# Fitting an antibody to an acidic, aromatic surface

The site on this IPExxxVDY family protein from Bacteroidota posed a mixed chemical problem. Glutamates, which are costly to strip of water unless they find a polar partner, lay among aromatic and aliphatic side chains that offered surface to bury. The binder, an antibody Fv, had to accommodate both.

Target sequence: MRFRASFCDPFQPEIIELKGITTAAEALSFFQQVPWLNYLERMAGASHDAIFYAPSFEVENQANQHGLSISVAGEPQEYEFYVFYKRPKKVRKLFGLVEVLHPNYLSEIHGQTLQEAGEYLNALLRNDLDYLTTRVP

Starting design: VH: EVQLVQSGAEVKKPGESLKISCKGSGYRFTRSYFGWVRQMPGKGLEWMGDIYFKSGKAYYSEKFKVQVTISADKSISTAYLQWSSLKASDTAMYYCARLVRAKPPAKMYWGQGTLVTVSS VL: DIVMTQTPLSLSVTPGQPASISCRSSQSFLKSRGDRLLHWYLQKPGQSPQLLIYEASLHLEGVPDRFSGSGSGTDFTLKISRVEAEDVGVYYCMQKFKALLTFGQGTKVEIK

Structure prediction before any mutation:
């Protein structure tokens, strides 16, 4: 499986396309090496107008367009991860009489730890869609 | 579930003070930025500033930073917008909005609005 | 400061006909990915603004397929392929850059 990834650095205006990341192992290694707490510390000491983004890692499975965006919010001593799950999804309308494909259905879960965010990422990287849809429906 | 409930409409005279409120509910309220948006009659939307709820630190757009005060009370999950001396030009609809920087989609939650009318 | 310029400011459309709204940002800093910062809101009469399109082209859940967004850099377009009565209101582009949220002037869409 091949992946596409990007990173939002809080202190840079350009969103970083991670062209060297195409495999599951590469995506996981990058995620694990992001200095999440260091970013939170630097953001806490920075002027509000010096910050472009929350630190965020995005990854998409190019075969099925299922993707995650993983971000952190809070302070160095008390923070949480947000996980956004984007995918094609059939949704029902007219009291369940009609199914329509939403090509970019977005759901989210918050209050996650770094370990939990990593588990969602691993599920995407192994294409475990049941894990993702059960926990971020 | 996130809900933002604003205080009711106000009819005031020039020179009077006013404090309007926006009460939030839902998960992790204290890690949110609460912003205020002005909409003058027949005009567009203007971002006035926000407050980071946990720190209580407010940030203002240049146009508004001497005209209003943005504050918060964490104990009751409420953000405030206040004027010390209202002018007729303060007549507008005021929306509060909740945003979290960690949400890369620009998904904000909006209050229902508070209409402020300032006239003699 | 960023200026978001919308054209036209008012649009009167026969039901079922297309509509097109342009938005230009004075900020050219994010030349290749300005789309990540650009969003479209609809404010229906008497209501709070609601997000329609995020990141220039992505639909929120429940937004009809007749809405489409496009553009990059500083130039963006919102199209409605067939305007319906429920589409009446004021459309705003918005760009968040650092701590500042900047709205366009709005485009009022009405039915003839």
């Amino acid at each position: 499986m091949r992946f596409r990834a990007s990173f939002c650095d809080p202190f840079q205006p350009e969103i970083i396309e991670l062209k060297g990341i195409t495999t599951a192992a590469e995506a996981l290694s990058f995620f694990q090496q992001v200095p999440w707490l260091n970013y939170l510390e630097r953001m806490a000491g920075a002027s509000h107008d010096a910050i472009f983004y929350a630190p965020s890692f995005e990854v998409e499975n190019q075969a099925n367009q299922h993707g995650l965006s993983i971000s952190v919010a809070g302070e160095p001593q008390e923070y949480e991860f947000y996980v956004f799950y984007k995918r094609p999804k059939k949704v029902r309308k007219l009291f369940g009489l009609v199914e329509v494909l939403h090509p970019n259905y977005l759901s989210e879960i918050h209050g996650q730890t770094l370990q939990e965010a990593g588990e969602y990422l691993n599920a995407l990287l192994r294409n475990d869609l049941d894990y993702l849809t059960t926990r971020v429906p | 579930e996130v809900q933002l409930v604003q205080s009711g409409a106000e009819v005031k005279k020039p020179g009077e003070s006013l404090k309007i409120s926006c009460k939030g509910s839902g998960y992790r309220f204290t890690r949110s930025y609460f912003g205020w948006v002005r909409q003058m009659p027949g005009k567009g939307l203007e971002w006035m500033g926000d407050i980071y709820f946990k720190s209580g630190k407010a940030y203002y757009s240049e146009k508004f930073k001497v005209q209003v005060t943005i504050s918060a009370d964490k104990s009751i999950s409420t953000a405030y917008l206040q004027w010390s001396s209202l002018k007729a030009s303060d007549t507008a609809m005021y929306y509060c909005a909740r945003l979290v920087r960690a949400k890369p989609p620009a998904k904000m939650y909006w209050g229902q609005g508070t209409l402020v009318t300032v006239s003699s | 400061d960023i200026v978001m310029t919308q054209t036209p400011l008012s649009l009167s459309v026969t039901p079922g006909q297309p509509a097109s709204i342009s938005c230009r940002s004075s900020q050219s800093f994010l030349k290749s990915r300005g789309d990540r910062l650009l969003h479209w809101y609809l404010q229906k009469p008497g209501q709070s603004p609601q997000l329609l399109i995020y990141e220039a082209s992505l639909h929120l859940e429940g937004v009809p397929d007749r809405f489409s967004g496009s553009g990059s850099g500083t130039d963006f377009t919102l199209k409605i392929s067939r305007v319906e009565a429920e589409d009446v209101g004021v459309y705003y582009c918005m760009q968040k850059f650092k701590a500042l949220l900047t709205f366009g002037q709005g485009t009022k869409v009405e039915i003839k």

All structures and effects on binding described here came from calculation, and none was measured. Antibody residues carry the prefix VH or VL and are numbered sequentially along each chain; residues without a prefix belong to the target. Each mutant was built on the current lead, initially the starting design, and compared with it.

## The light-chain loops

VL L37S, in CDR-L1, gave a large predicted loss. The leucine had only grazed Y53, yet with serine the antibody could not be placed reliably on the target. So marginal a contact hardly explained the result. More plausibly, the leucine's hydrophobic bulk supported the surrounding loops in a way that a small polar side chain could not.

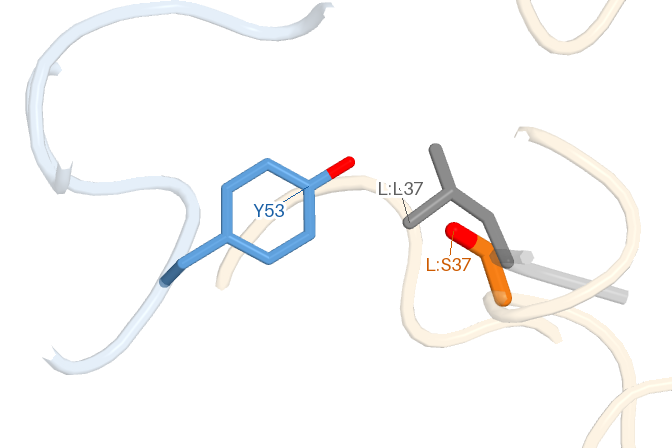
The VL L37S change is shown with the old side chain in gray, the new one in orange and target Y53 in blue. In every panel, a dashed line is a polar contact in that particular model; some don't hold up in repeat predictions, and the text doesn't count them.

VL E61D, in CDR-L2, was predicted to be harmless but brought no gain, and it was not kept. Glutamate had both rested against Y105 and hydrogen-bonded to it, whereas the shorter aspartate retained only the packing. Elsewhere, VH R31 reached G74, and VH K103 gained contact with C8 and a backbone hydrogen bond to S69. Either these compensated or the original bond was worth little.

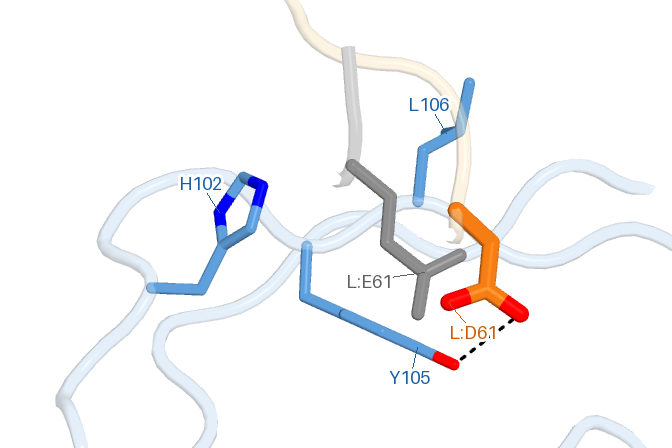
VL E61D is shown with target H102, Y105 and L106.

With VL L30P, in CDR-L1, the modelled interaction got weaker. Leucine had covered both P13 and E14 in a target loop, but proline reached only E14. VL K98 also lost its hydrogen bond to the D49 backbone, although VH R31 picked up G74. Proline's short reach and constrained backbone probably both counted against it.

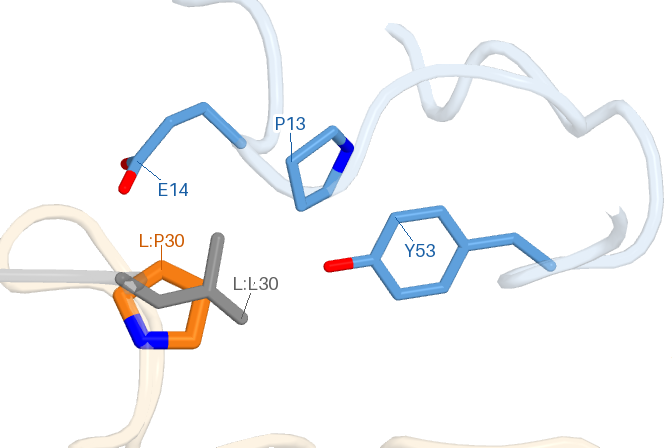
VL L30P is shown with target P13, E14 and Y53.

The calculation strongly disfavored VL F97N, in CDR-L3. Phenylalanine had lain against F52, and with asparagine no dependable binding arrangement emerged. A small amide would be a poor substitute for a ring against an aromatic partner, which suggested that this pairing helped anchor the complex. The starting design remained the current lead.

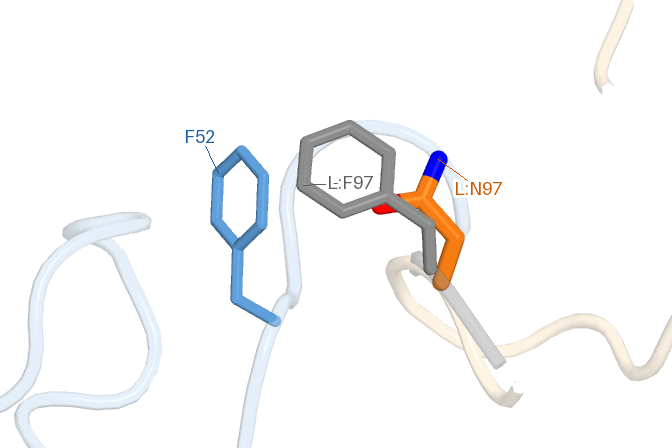
VL F97N is shown with target F52.

## CDR-H3 and the loop around target E14

VH R101L, in CDR-H3, produced a predicted gain and became the current lead. Arginine had contacted A54 without forming a salt bridge; leucine kept A54 and added Y53. Despite the site's overall acidity, this patch apparently suited a compact hydrophobe better than a long cation. Other parts of the interface adjusted too: VH R31 met G74, and VL K31 settled against E14 with a backbone hydrogen bond.

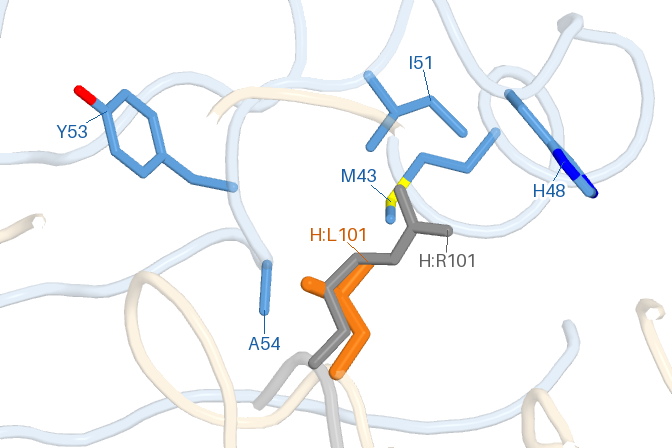
VH R101L is shown with target M43, H48, I51, Y53 and A54.

Further along CDR-H3, VH P104V was predicted to be harmful and was dropped. In the current lead the proline had no persistent target contact, whereas valine touched F84, and VH Y27 gained packing and a hydrogen bond with H110. These added contacts did not explain the loss. Proline may have mattered mainly by restricting the shape of the loop.

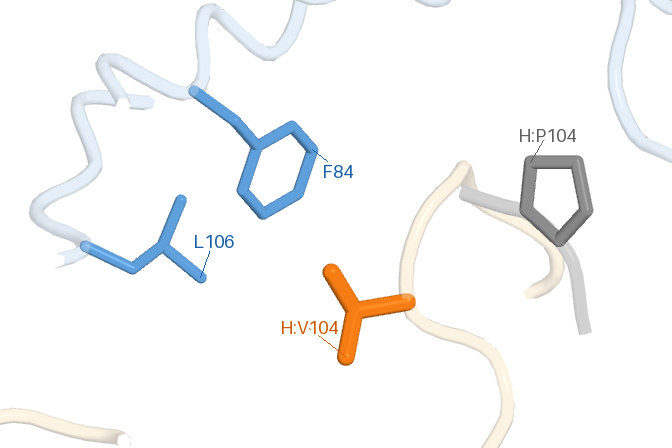
VH P104V is shown with target F84 and L106, with the old binder superimposed on the new pose.

VL K31N, in CDR-L1, weakened the modelled interaction. Asparagine still lay against E14 but lacked the backbone hydrogen bond seen with lysine. Contacts of VL L30 with E14 and VL L60 with L106 also disappeared. A side-chain change can disturb a backbone bond by shifting a loop's preferred conformation, as may have happened here.

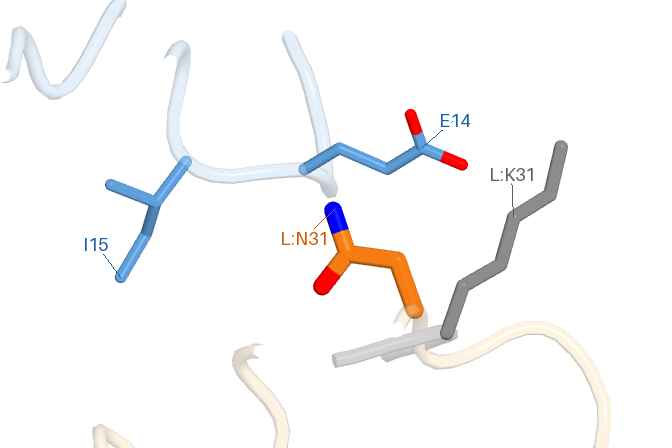
VL K31N is shown with target E14 and I15.

Back in CDR-H3, VH K103S left the modelled interaction about the same, and lysine was retained. In the current lead, lysine had rested against S69; serine instead made backbone hydrogen bonds to S69 and S71. This looked like an even exchange, implying that neither length nor positive charge was essential there in this background.

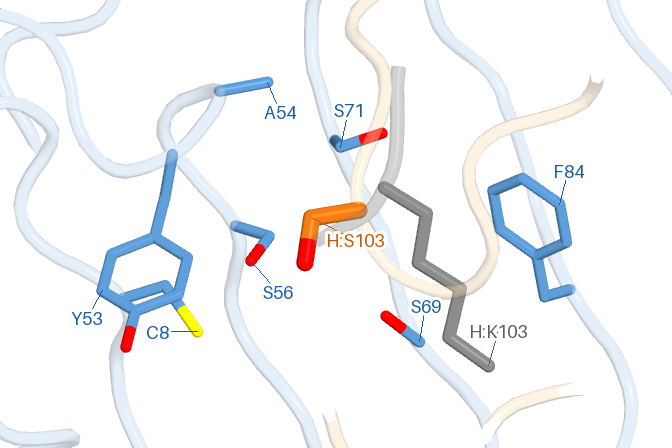
VH K103S is shown among target residues including S69, S71 and F84.

VL K31R, though conservative on paper, brought a large predicted loss. Arginine stayed against E14 and even formed a salt bridge with it, but the backbone hydrogen bond vanished. So did the contacts of VL L30 with E14, VL H59 with H102 and VL L60 with L106. Both replacements for this lysine thus lost the same bond and some of the same packing, suggesting that the seating of the light chain mattered more than an extra ion pair.

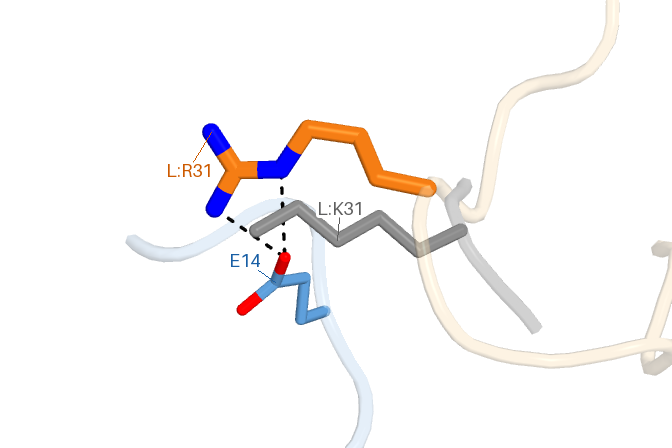
VL K31R is shown with target E14.

## The CDR-L2 and CDR-L1 edges

VL H59R, in CDR-L2, was favored by the calculation and joined VH R101L in the current lead. Histidine had leaned on H102 and made main-chain hydrogen bonds with N104 and L106; arginine instead made a backbone hydrogen bond to H102. VL L58 gave up K86 and L106, and VL L60 also left L106. Across the interface, however, VH Y27 gained E80 and H110, and VH R28 formed a salt bridge with E80. Since the new arginine made no salt bridge itself, the benefit may have come from a shift that seated the heavy chain better.

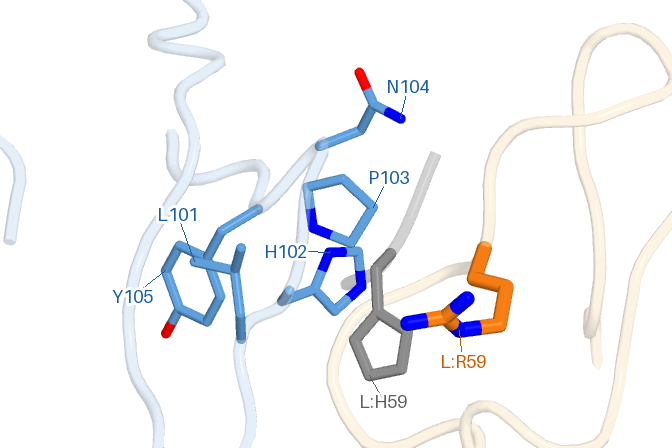
VL H59R is shown with target L101, H102, P103, N104 and Y105.

The modelled interaction became much weaker with VL R33K, in CDR-L1. Lysine preserved the salt bridge to E17 and added packing against it, so the local contacts did not account for the outcome. The visible cost was the salt bridge from VH R28 to E80. Arginine's longer reach and broad guanidinium group may have allowed an orientation that lysine could not.

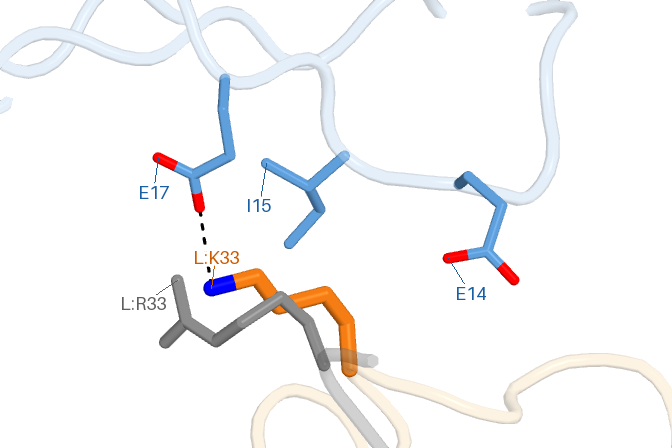
VL R33K is shown with target E14, I15 and E17.

Next door, VL S32Y was predicted to be very harmful. Serine had just brushed E14, and tyrosine found no lasting partner. Backbone hydrogen bonds from VL K31 to E14 and from VH A102 to S71 were lost, while VH K103 exchanged F84 for C8 and VH P104 met L106. The bulky ring probably displaced CDR-L1 without burying any useful surface.

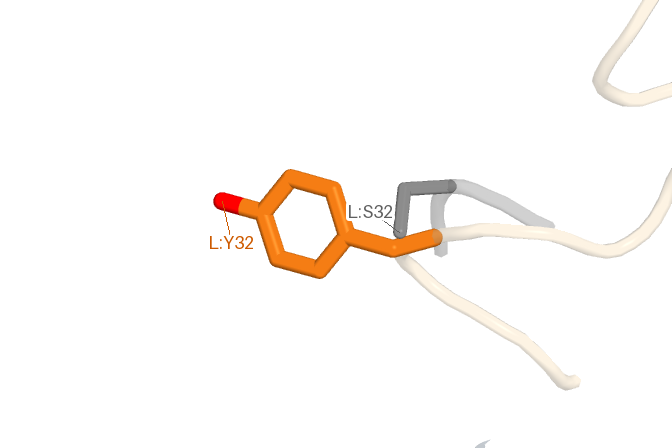
VL S32Y is shown with no target residue near enough to be drawn.

## The heavy-chain loops and the patch around target H48

VH A58T, in CDR-H2, strengthened the modelled interaction and was carried forward into the current lead. Neither alanine nor threonine engaged the target consistently, and the only contact difference was a lost hydrogen bond from VH Y52 to E75. The contacts therefore left the gain unexplained. Threonine suits extended backbones and might have steadied the local structure, but that was conjecture.

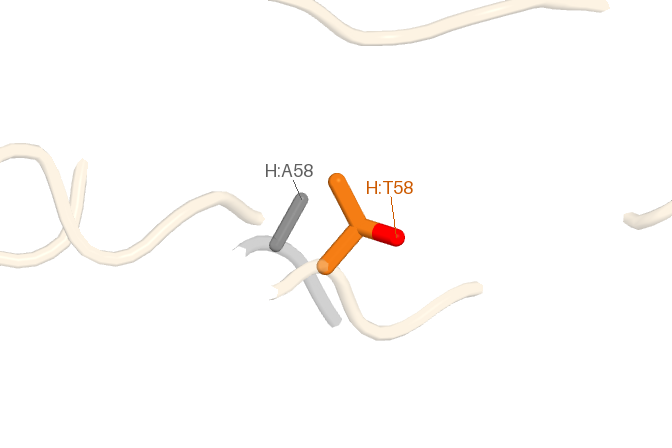
VH A58T is shown without target residues, none being close enough to draw.

A predicted loss followed VH Y27D, in CDR-H1. Tyrosine had hydrogen-bonded to E80 and lain across E80 and H110, while aspartate held on to neither. The neighbors rearranged: VH R28 traded its E78 salt bridge for a hydrogen bond to H110, VH R31 paired with E78, and VH Y52 regained its bond to E75. These adjustments apparently could not offset removing the ring and putting a negative charge near several glutamates.

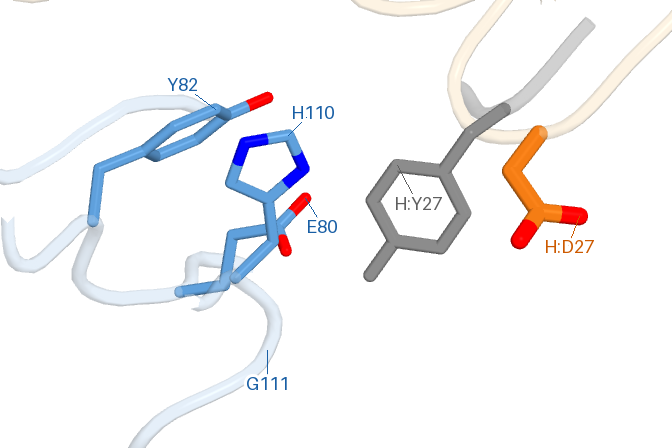
VH Y27D is shown with target E80, Y82, H110 and G111.

VL A99H, in CDR-L3, was disfavored by the calculation. Alanine had fitted against H48 and D49 in a target helix, but histidine kept only H48. VH R31 gained contacts with E78 and E80, and VH Y52 with E75. Against that, the mutant lost the VH R28 salt bridge to E80, the VH A102 bond to S71 and the VH K103 contact with Y82. The larger side chain seemed to have nudged the antibody out of its fit.

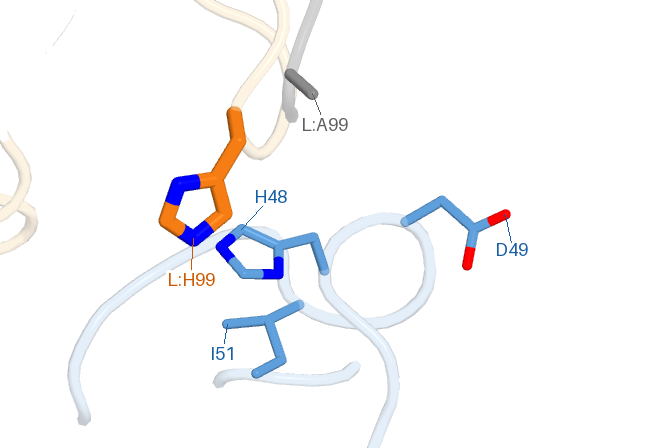
VL A99H is shown with target H48, D49 and I51.

VH A102F, in CDR-H3, made the modelled interaction weaker. Alanine had sat against Y82 with a backbone hydrogen bond to S71. Phenylalanine instead contacted H48 and made a main-chain hydrogen bond with A54. VH L101 lost Y53, VH K103 exchanged Y82 for S56, and VH R28 lost its E80 salt bridge, although VH R31 gained packing with E80 and VH Y52 a bond to E75. The ring probably could not fit where the methyl group had been and drew the loop away from its partners.

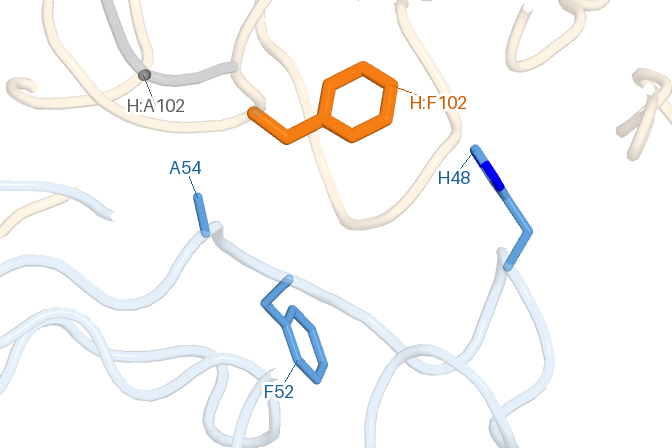
VH A102F is shown with target H48, F52 and A54, with the old binder superimposed on the new pose.

## The interface as a whole

The best design combined VH R101L, VL H59R and VH A58T. It showed a large predicted gain over the start, and its interface was modelled with confidence.

Final design: VH: EVQLVQSGAEVKKPGESLKISCKGSGYRFTRSYFGWVRQMPGKGLEWMGDIYFKSGKTYYSEKFKVQVTISADKSISTAYLQWSSLKASDTAMYYCARLVLAKPPAKMYWGQGTLVTVSS VL: DIVMTQTPLSLSVTPGQPASISCRSSQSFLKSRGDRLLHWYLQKPGQSPQLLIYEASLRLEGVPDRFSGSGSGTDFTLKISRVEAEDVGVYYCMQKFKALLTFGQGTKVEIK

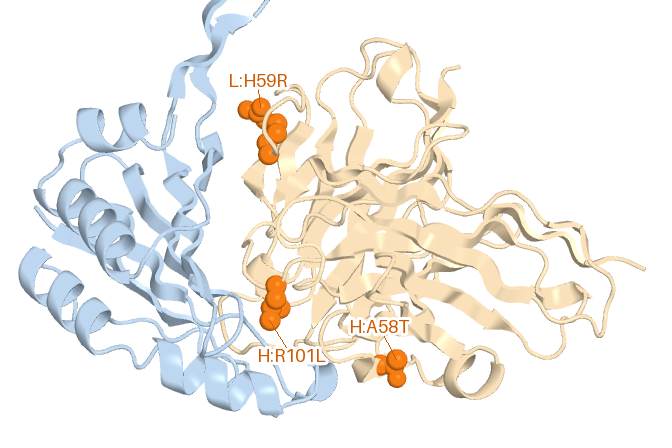
The whole final complex is shown with the target in pale blue, the binder in pale orange and the side chains that differ from the start as orange spheres.

The predictions favored hydrophobic partners for the target stretch from F52 to A54: an aromatic ring at VL 97 and leucine at VH 101, with VL L37 as likely support. Leucine also suited VL 30, over P13 and E14. At the glutamates, they favored lysine at VL 31 beside E14, arginine at VL 33 facing E17 and tyrosine at VH 27 against E80. VH R28, VH R31, VH K54 and VL R36 supplied further salt bridges, though none of these was varied. Arginine at VL 59, threonine at VH 58 and proline at VH 104 were preferred, perhaps for indirect effects on shape and orientation, while VL 61 tolerated aspartate and VH 103 serine.

The calculation disfavored bulky rings in place of the small residues at VL 32, VL 99 and VH 102, small polar replacements for VL L37 and VL F97, and an acid at VH 27. Even on this acidic surface, positive charge alone was a poor guide, since exchanging lysine and arginine in CDR-L1 brought a large predicted loss in either direction.